The target is an FmdE family protein from Hyphomicrobiales.

Target sequence: MRRLLVLLAVIHLSLSQVRAETAQDWATLGARVHGGYGAFIPLGVKIGLDAREKLKAGPRELSVLYFDNPKAPCACFADGIAIATVASPGQRSLVMASEQAPDMAAAVIVIRPRKGGPGLKYTIPMASLPRLAEINKRVQDPVVRHDAVMKMDGLFAVTAAD

Starting nanobody, numbered sequentially along the chain: QVQLQESGGGLVQAGGSLRLSCAASGNTFSIAYMGWYRQAPGKEREFVAGILDGSTGYADSVKGRFTISRDNAKNTVYLQMNSLKPEDTAVYYCAAATRDFKKSYWGQGTQVTVSS

Predicted structure:
Amino acid sequence: MRRLLVLLAVIHLSLSQVRAETAQDWATLGARVHGGYGAFIPLGVKIGLDAREKLKAGPRELSVLYFDNPKAPCACFADGIAIATVASPGQRSLVMASEQAPDMAAAVIVIRPRKGGPGLKYTIPMASLPRLAEINKRVQDPVVRHDAVMKMDGLFAVTAAD
Amino acid sequence: QVQLQESGGGLVQAGGSLRLSCAASGNTFSIAYMGWYRQAPGKEREFVAGILDGSTGYADSVKGRFTISRDNAKNTVYLQMNSLKPEDTAVYYCAAATRDFKKSYWGQGTQVTVSS
């Protein structure tokens, strides 16, 4: 409890909130959780980090409800969101919905503060899938792949959750 | 309510070009996503091209040959189709959705036939 005791919430949060989590750190976590680091995973990380910023939430403070489209190759965005938000089935904070995403969306994700309050809805259009597949084809290095996806715009829309 | 009307389909020889248009009418400010899908006989409807906030995406089978564009002032999306192949023969559907994809709209479709 050395550094944590000296620097309780503020400095502990400053150390844990270091935006210096590198592309390598994310690729390593993603590979361990998901078994690989295809371009869907860094997009999930991007969504999870965006939700944390917009909702002013730390790790384990968000709930995630994931609506899958079975025409997508996989529901892999969920694993990227999980590592970025520290949401999980075991915490009962990451749930795969029984309802499907609309046909035009590859996925819909509702992210809410666990303590209550307004949430966010993330929508990934089917149009984003080939853009991510192109990254997978051109970029084999997971670190370069992560950075490429983090720089891409227009991969998803964000709205208030109902 | 939003209504979508496609135009510009027809018969064309392989290697030729067509330009599809889709005009949106009604409550069009709510539309964030627009795109094109196609359905060949006996197949499921498949994604062709889409545009959201100026960013575009294309199915692998059309990339480099088709271009989607949007004129927001006219609430119209276009699909420029070049180097057409017989495999592009399908009914082409205009698609639109609100930003949260809670409401989505489809046109009636326009036939594109590419002869060899």

All structures and binding effects described here, however plausible, are predictions rather than measurements.

The first design, F101T/S104L/Y105V, is computed to be strongly unfavorable relative to the starting nanobody. In that parent, Phe101 of CDR3 lies against the target's Met104, Ala105, Thr123 and Pro125, while binder Ser104 rests on Met104 and Tyr105 grazes it. The mutant cannot be placed reliably on the target. Losing an aromatic ring from this largely nonpolar patch is a plausible cause, though the mutations are not separated.

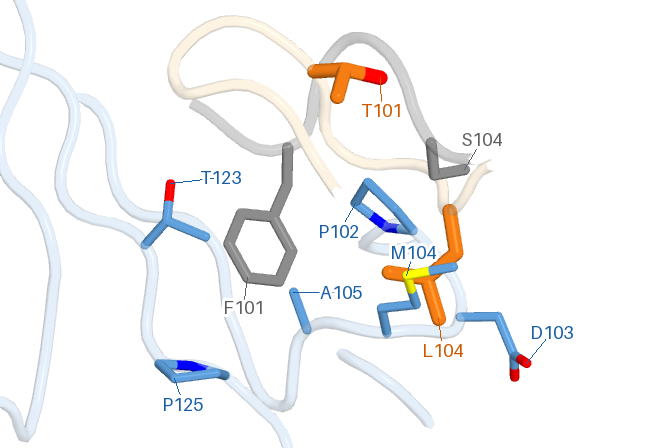
F101T and S104L near target Met104, Thr123 and Pro125, overlaid on the parent's pose, with old side chains gray, new ones orange and target residues blue. These views use one predicted model apiece and draw its polar contacts as dashes; the text goes by what most predictions agree on, which may be fewer bonds.

Y33R/F101Y/S104G also comes out as strongly unfavorable in the computation, with no dependable binding mode. Tyr33 of CDR1 shares the target's Met104 and Pro125 with Phe101. Bringing a charge and a hydroxyl to this nonpolar surface may be costly, and glycine could loosen CDR3, but none can be singled out.

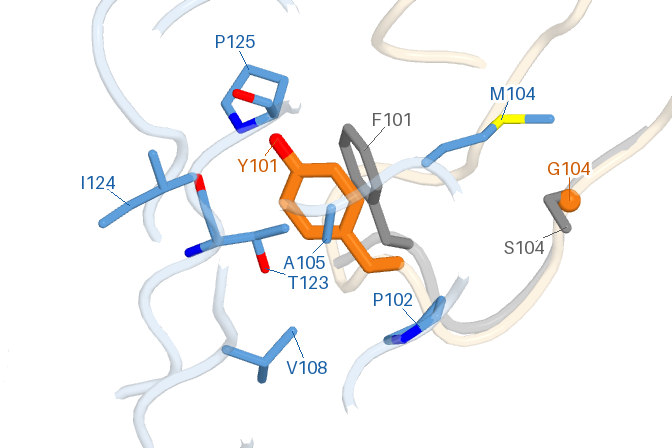
F101Y and S104G overlaid on the parent's pose, near target Met104, Ala105, Thr123 and Pro125.

In CDR2, G50N/S55G/T56D is computed to be highly unfavorable. The parent's Ser55 sits against target Gly154, while Gly50 and Thr56 only brush Ala127 and Arg131, respectively. The mutant's placement is uncertain. Asparagine may not fit where glycine did, although such light contacts explain little.

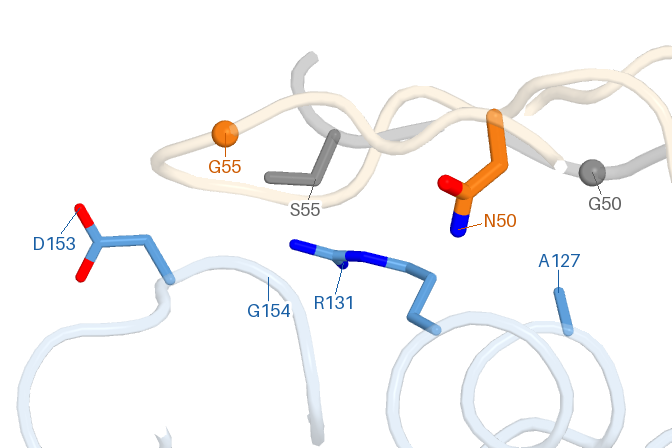
S55G and G50N with target Ala127, Arg131, Asp153 and Gly154.

A59P, at the end of CDR2, is computed to be neutral. Alanine and proline both just reach target Pro130, so the position appears peripheral. The starting nanobody remains the parent.

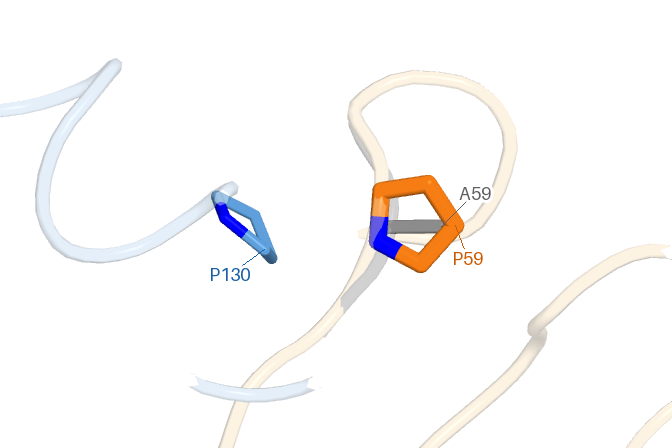
A59P beside target Pro130.

The CDR3 mutation A96I is computed to be favorable, and this design becomes the parent. Like the alanine, Ile96 has only marginal contact with target Met104. The gains are in the binder's framework: Arg45 hydrogen-bonds to target Lys71 through a backbone atom, and Trp106 meets target Asp103. The branched side chain may act indirectly, by adjusting the base of CDR3.

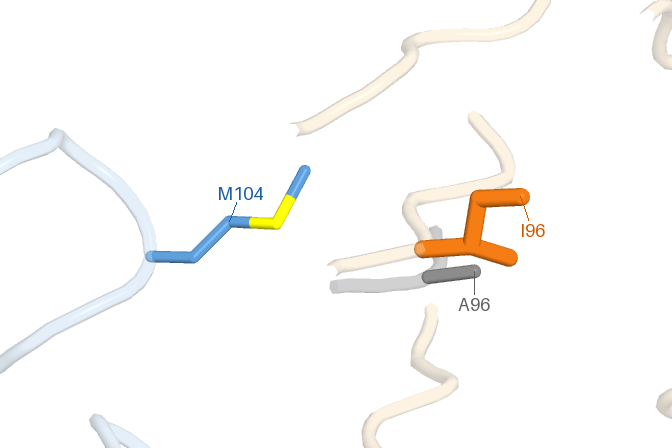
A96I beside target Met104.

With G57S in CDR2, the computed effect is again favorable, and the mutation is carried forward. Gly57 only skims the target helix bearing Ala127, Pro130 and Arg131. Serine hydrogen-bonds to the backbone of Ala127 and leans on Arg131, suggesting that a small polar side chain suits this spot. Elsewhere, binder Asp100 gains a salt bridge to target Lys121, Tyr33 trades Met104 and Pro125 for Ala127, and the bond from Arg45 to Lys71 disappears.

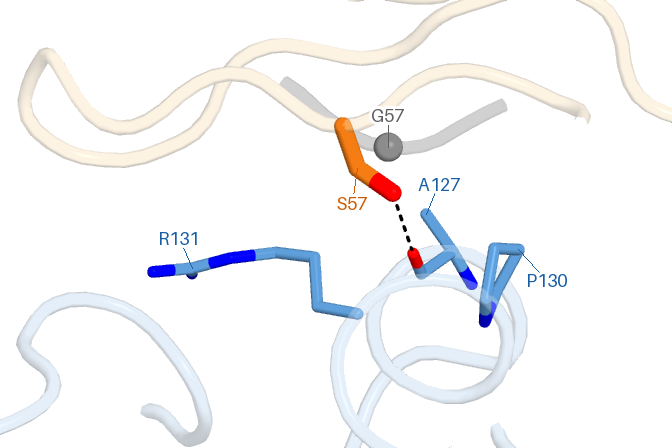
G57S with target Ala127, Pro130 and Arg131.

D53E/I96A/D100E is computed to be very unfavorable. Binder residue 53 has no lasting contact with the target in either form, and residue 96 stays at the fringe of Met104. Glu100 keeps the salt bridge to Lys121 and lies along Lys121 and Thr159 on the target's strands. Binder Ser55 loses a hydrogen bond to the backbone of target Asp153. That loss and the reversal of A96I may both contribute.

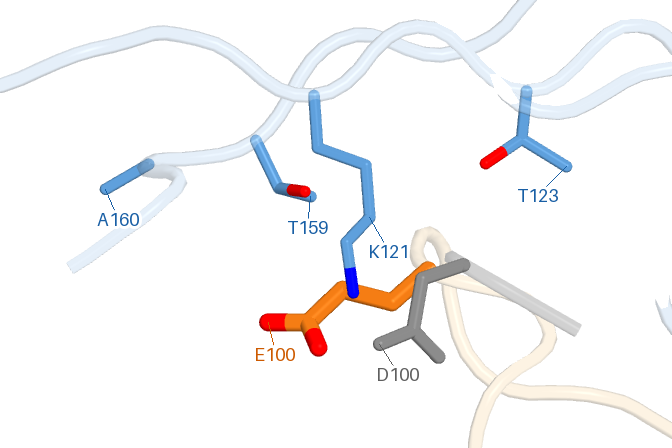
D100E with target Lys121, Thr123, Thr159 and Ala160.

On its own, D100E is computed to be strongly unfavorable too, so it could account for much of the preceding result. Glu100 retains the salt bridge, rests against target Lys121 and Thr159, and hydrogen-bonds to Thr159, while binder Tyr33 regains Met104. These contacts look like improvements and do not explain the outcome.

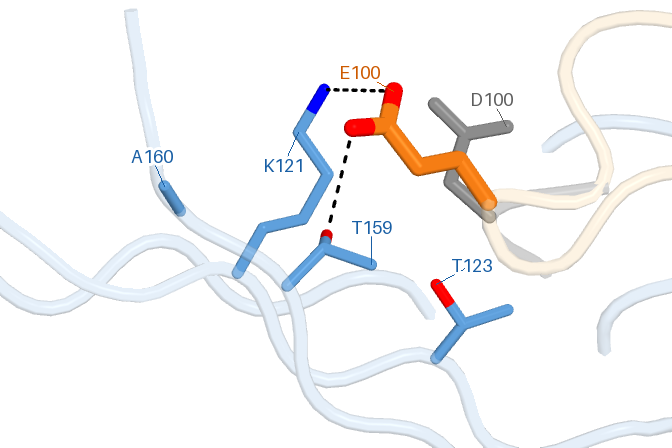
D100E alone, with target Lys121, Thr123, Thr159 and Ala160.

Reversing the charge with D100R has a large unfavorable computed effect. No convincing complex is found for this design. Arginine cannot replace the salt bridge from Asp100 to target Lys121 and would probably repel the lysine.

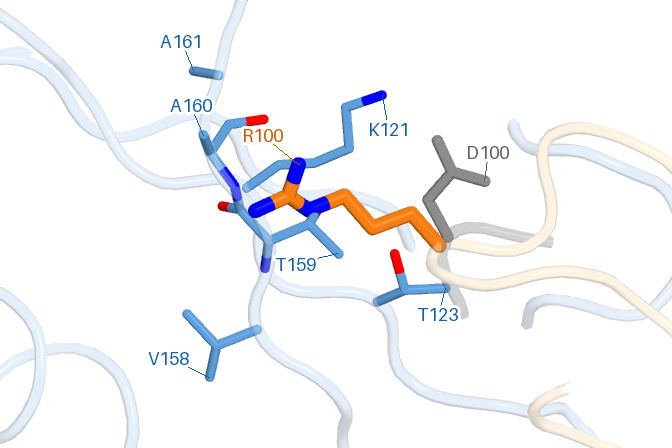
D100R overlaid on the parent's pose, near target Lys121, Thr123 and Thr159.

L52F in CDR2 is computed to be unfavorable. Leu52 lightly touches target Pro125, Gly154 and Ala157, whereas phenylalanine settles against all of them and Phe156. Binder Tyr33 shifts from Ala127 to Met104, Ser57 moves closer to Ala127, and binder Ser104 meets target Met104. The ring fills more of the surface, so the penalty has no clear explanation in the contacts. The parent keeps Leu52.

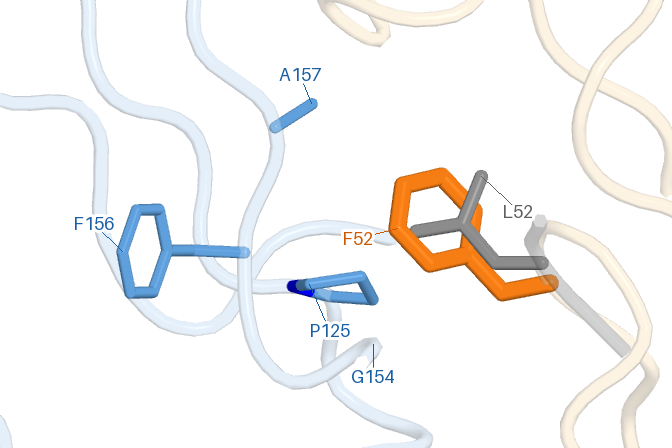
L52F with target Pro125, Gly154, Phe156 and Ala157.

For Y33L/A97W/D100H, the computed change is severely unfavorable, and the binder's position cannot be established. The mutations replace the tyrosine lying on target Ala127, put a bulky ring where Ala97 just reaches Met104, and remove the acid paired with Lys121. Any of these could be responsible.

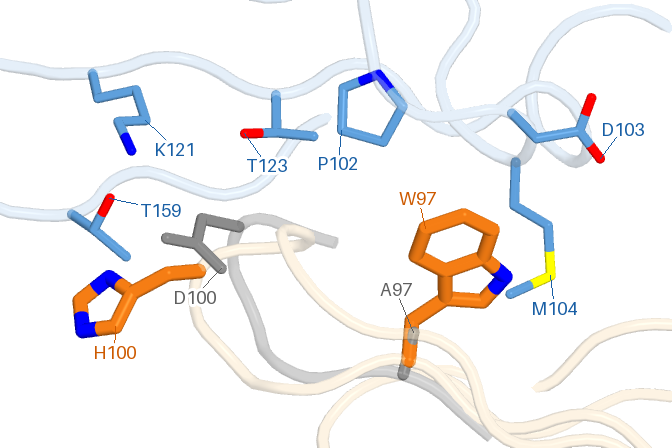
D100H and A97W overlaid on the parent's pose, near target Met104, Lys121 and Thr159.

F101G is computed to be strongly unfavorable. The parent's Phe101 covers target Met104, Thr123 and Pro125. Without it, the nanobody takes up a different pose, in which Gly101 only grazes target Pro73. This single mutation suggests that the ring anchors CDR3, although glycine's flexibility may add to the effect.

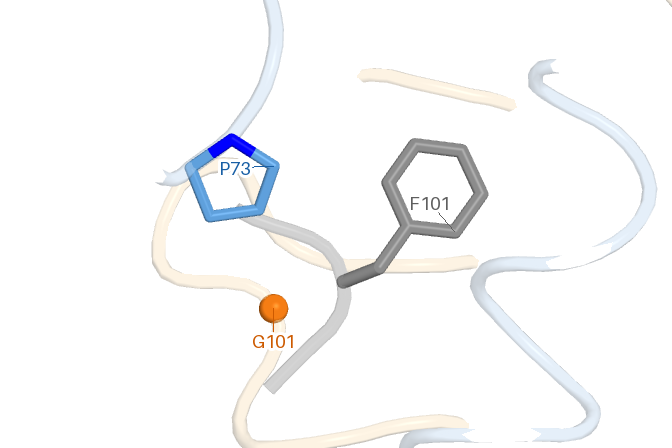
F101G near target Pro73, with the parent overlaid on the new pose.

At the base of CDR3, A95F proves unfavorable in the computation. Ala95 fits against target Met104, but the mutant binds in another pose, with Phe95 against Pro130. The original arrangement probably leaves too little room for a ring next to the methionine.

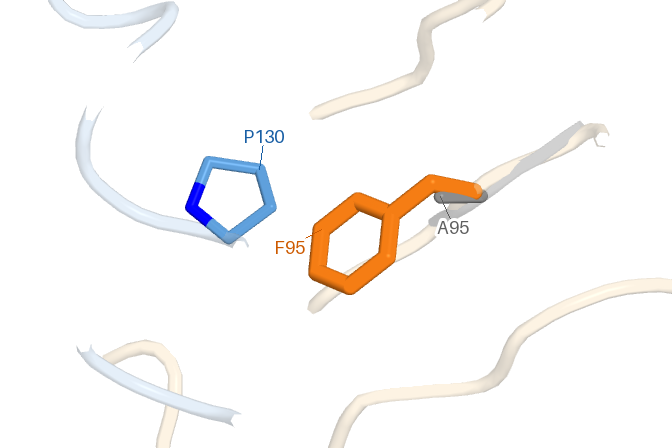
A95F near target Pro130, with the parent overlaid on the new pose.

T56S in CDR2 is computed to make essentially no difference and is not kept. Both residues have only glancing contact with target Arg131, so the threonine's methyl group seems dispensable.

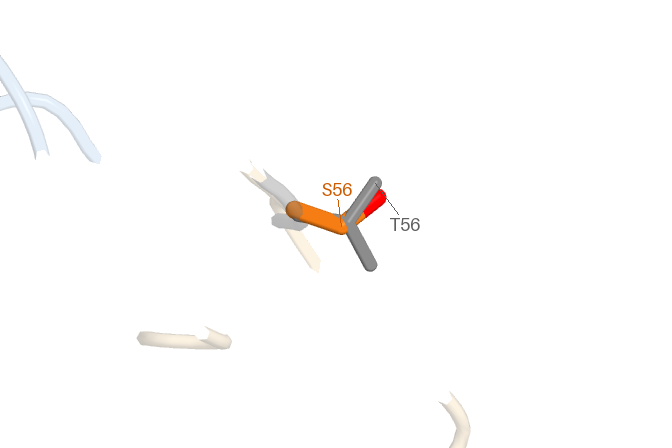
T56S, with no target residue near enough to be drawn.

L52F/T98D/D100E is computed to be favorable and replaces the parent. Phe52 again lies against target Pro125, Gly154, Phe156 and Ala157. Glu100 runs along Lys121 and Thr159, forming a salt bridge to the first and a hydrogen bond to the second, while binder Arg99 loses contact with Thr159. Neither threonine nor aspartate at binder position 98 holds a contact with the target. L52F and D100E are each unfavorable alone on this same parent, and their contacts here are much the same. Asp98 might alter the shape or charge balance of CDR3, but it is never tested alone, so the gain belongs to the combination.

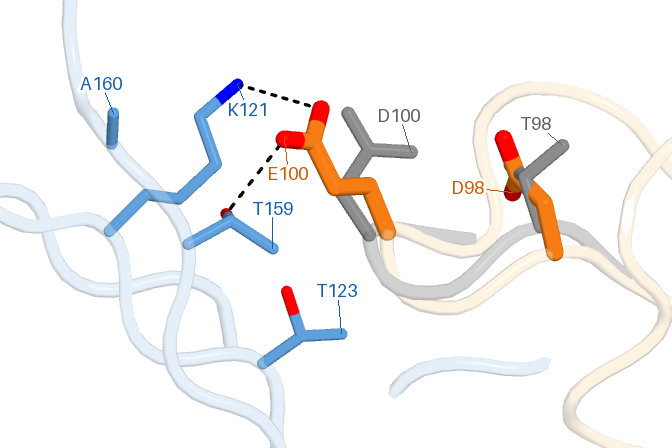
D100E and T98D with target Lys121, Thr123, Thr159 and Ala160.

This design, L52F/G57S/A96I/T98D/D100E relative to the starting nanobody, is the best overall. Its predicted binding is far more favorable than at the start, and its interface is modelled with confidence.

Final sequence: QVQLQESGGGLVQAGGSLRLSCAASGNTFSIAYMGWYRQAPGKEREFVAGIFDGSTSYADSVKGRFTISRDNAKNTVYLQMNSLKPEDTAVYYCAIADREFKKSYWGQGTQVTVSS

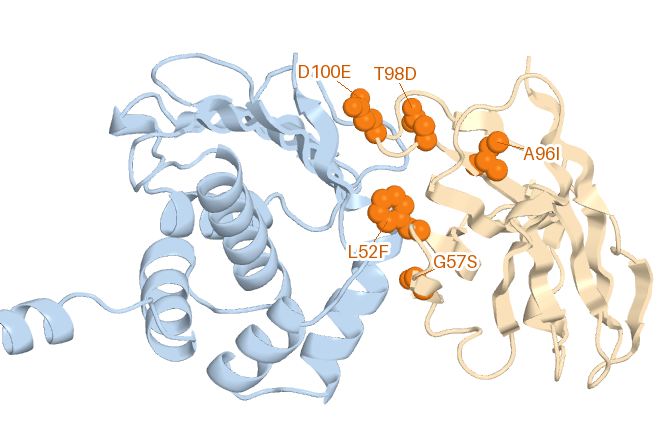
The final complex, with the target pale blue, the binder pale orange and the side chains that differ from the start shown as orange spheres.

The predictions favor a binder that covers the target's largely nonpolar patch around Met104, Thr123 and Pro125. Binder Phe101 appears central to this, while Tyr37, Trp106 and a small Ala95 surround the methionine. Isoleucine is preferred to alanine at binder position 96, probably for indirect reasons.

Along the target helix, the favored binder places Tyr33 on Ala127 and Phe47 on Ala127 and Pro130, with a small hydrogen-bonding Ser57 reaching the Ala127 backbone. Binder Ser55 bonds to the backbone of target Asp153. Binder Asp60 and Lys63 form salt bridges with target Lys137 and Glu134, respectively, though neither is tested by mutation. Some like charges remain close, with binder Asp60 near Glu134 and binder Lys102 near Lys121.

Opposite target Lys121, the predictions favor an acid at binder position 100. Aspartate is preferred when this position changes alone, and Glu100 and Phe52 are favored only together with Asp98. Binder positions 56 and 59 tolerate the modest changes tried. The predictions argue against a positive charge at 100, removing the ring at 101, adding bulk at 95, and assuming that extra contacts make a better design.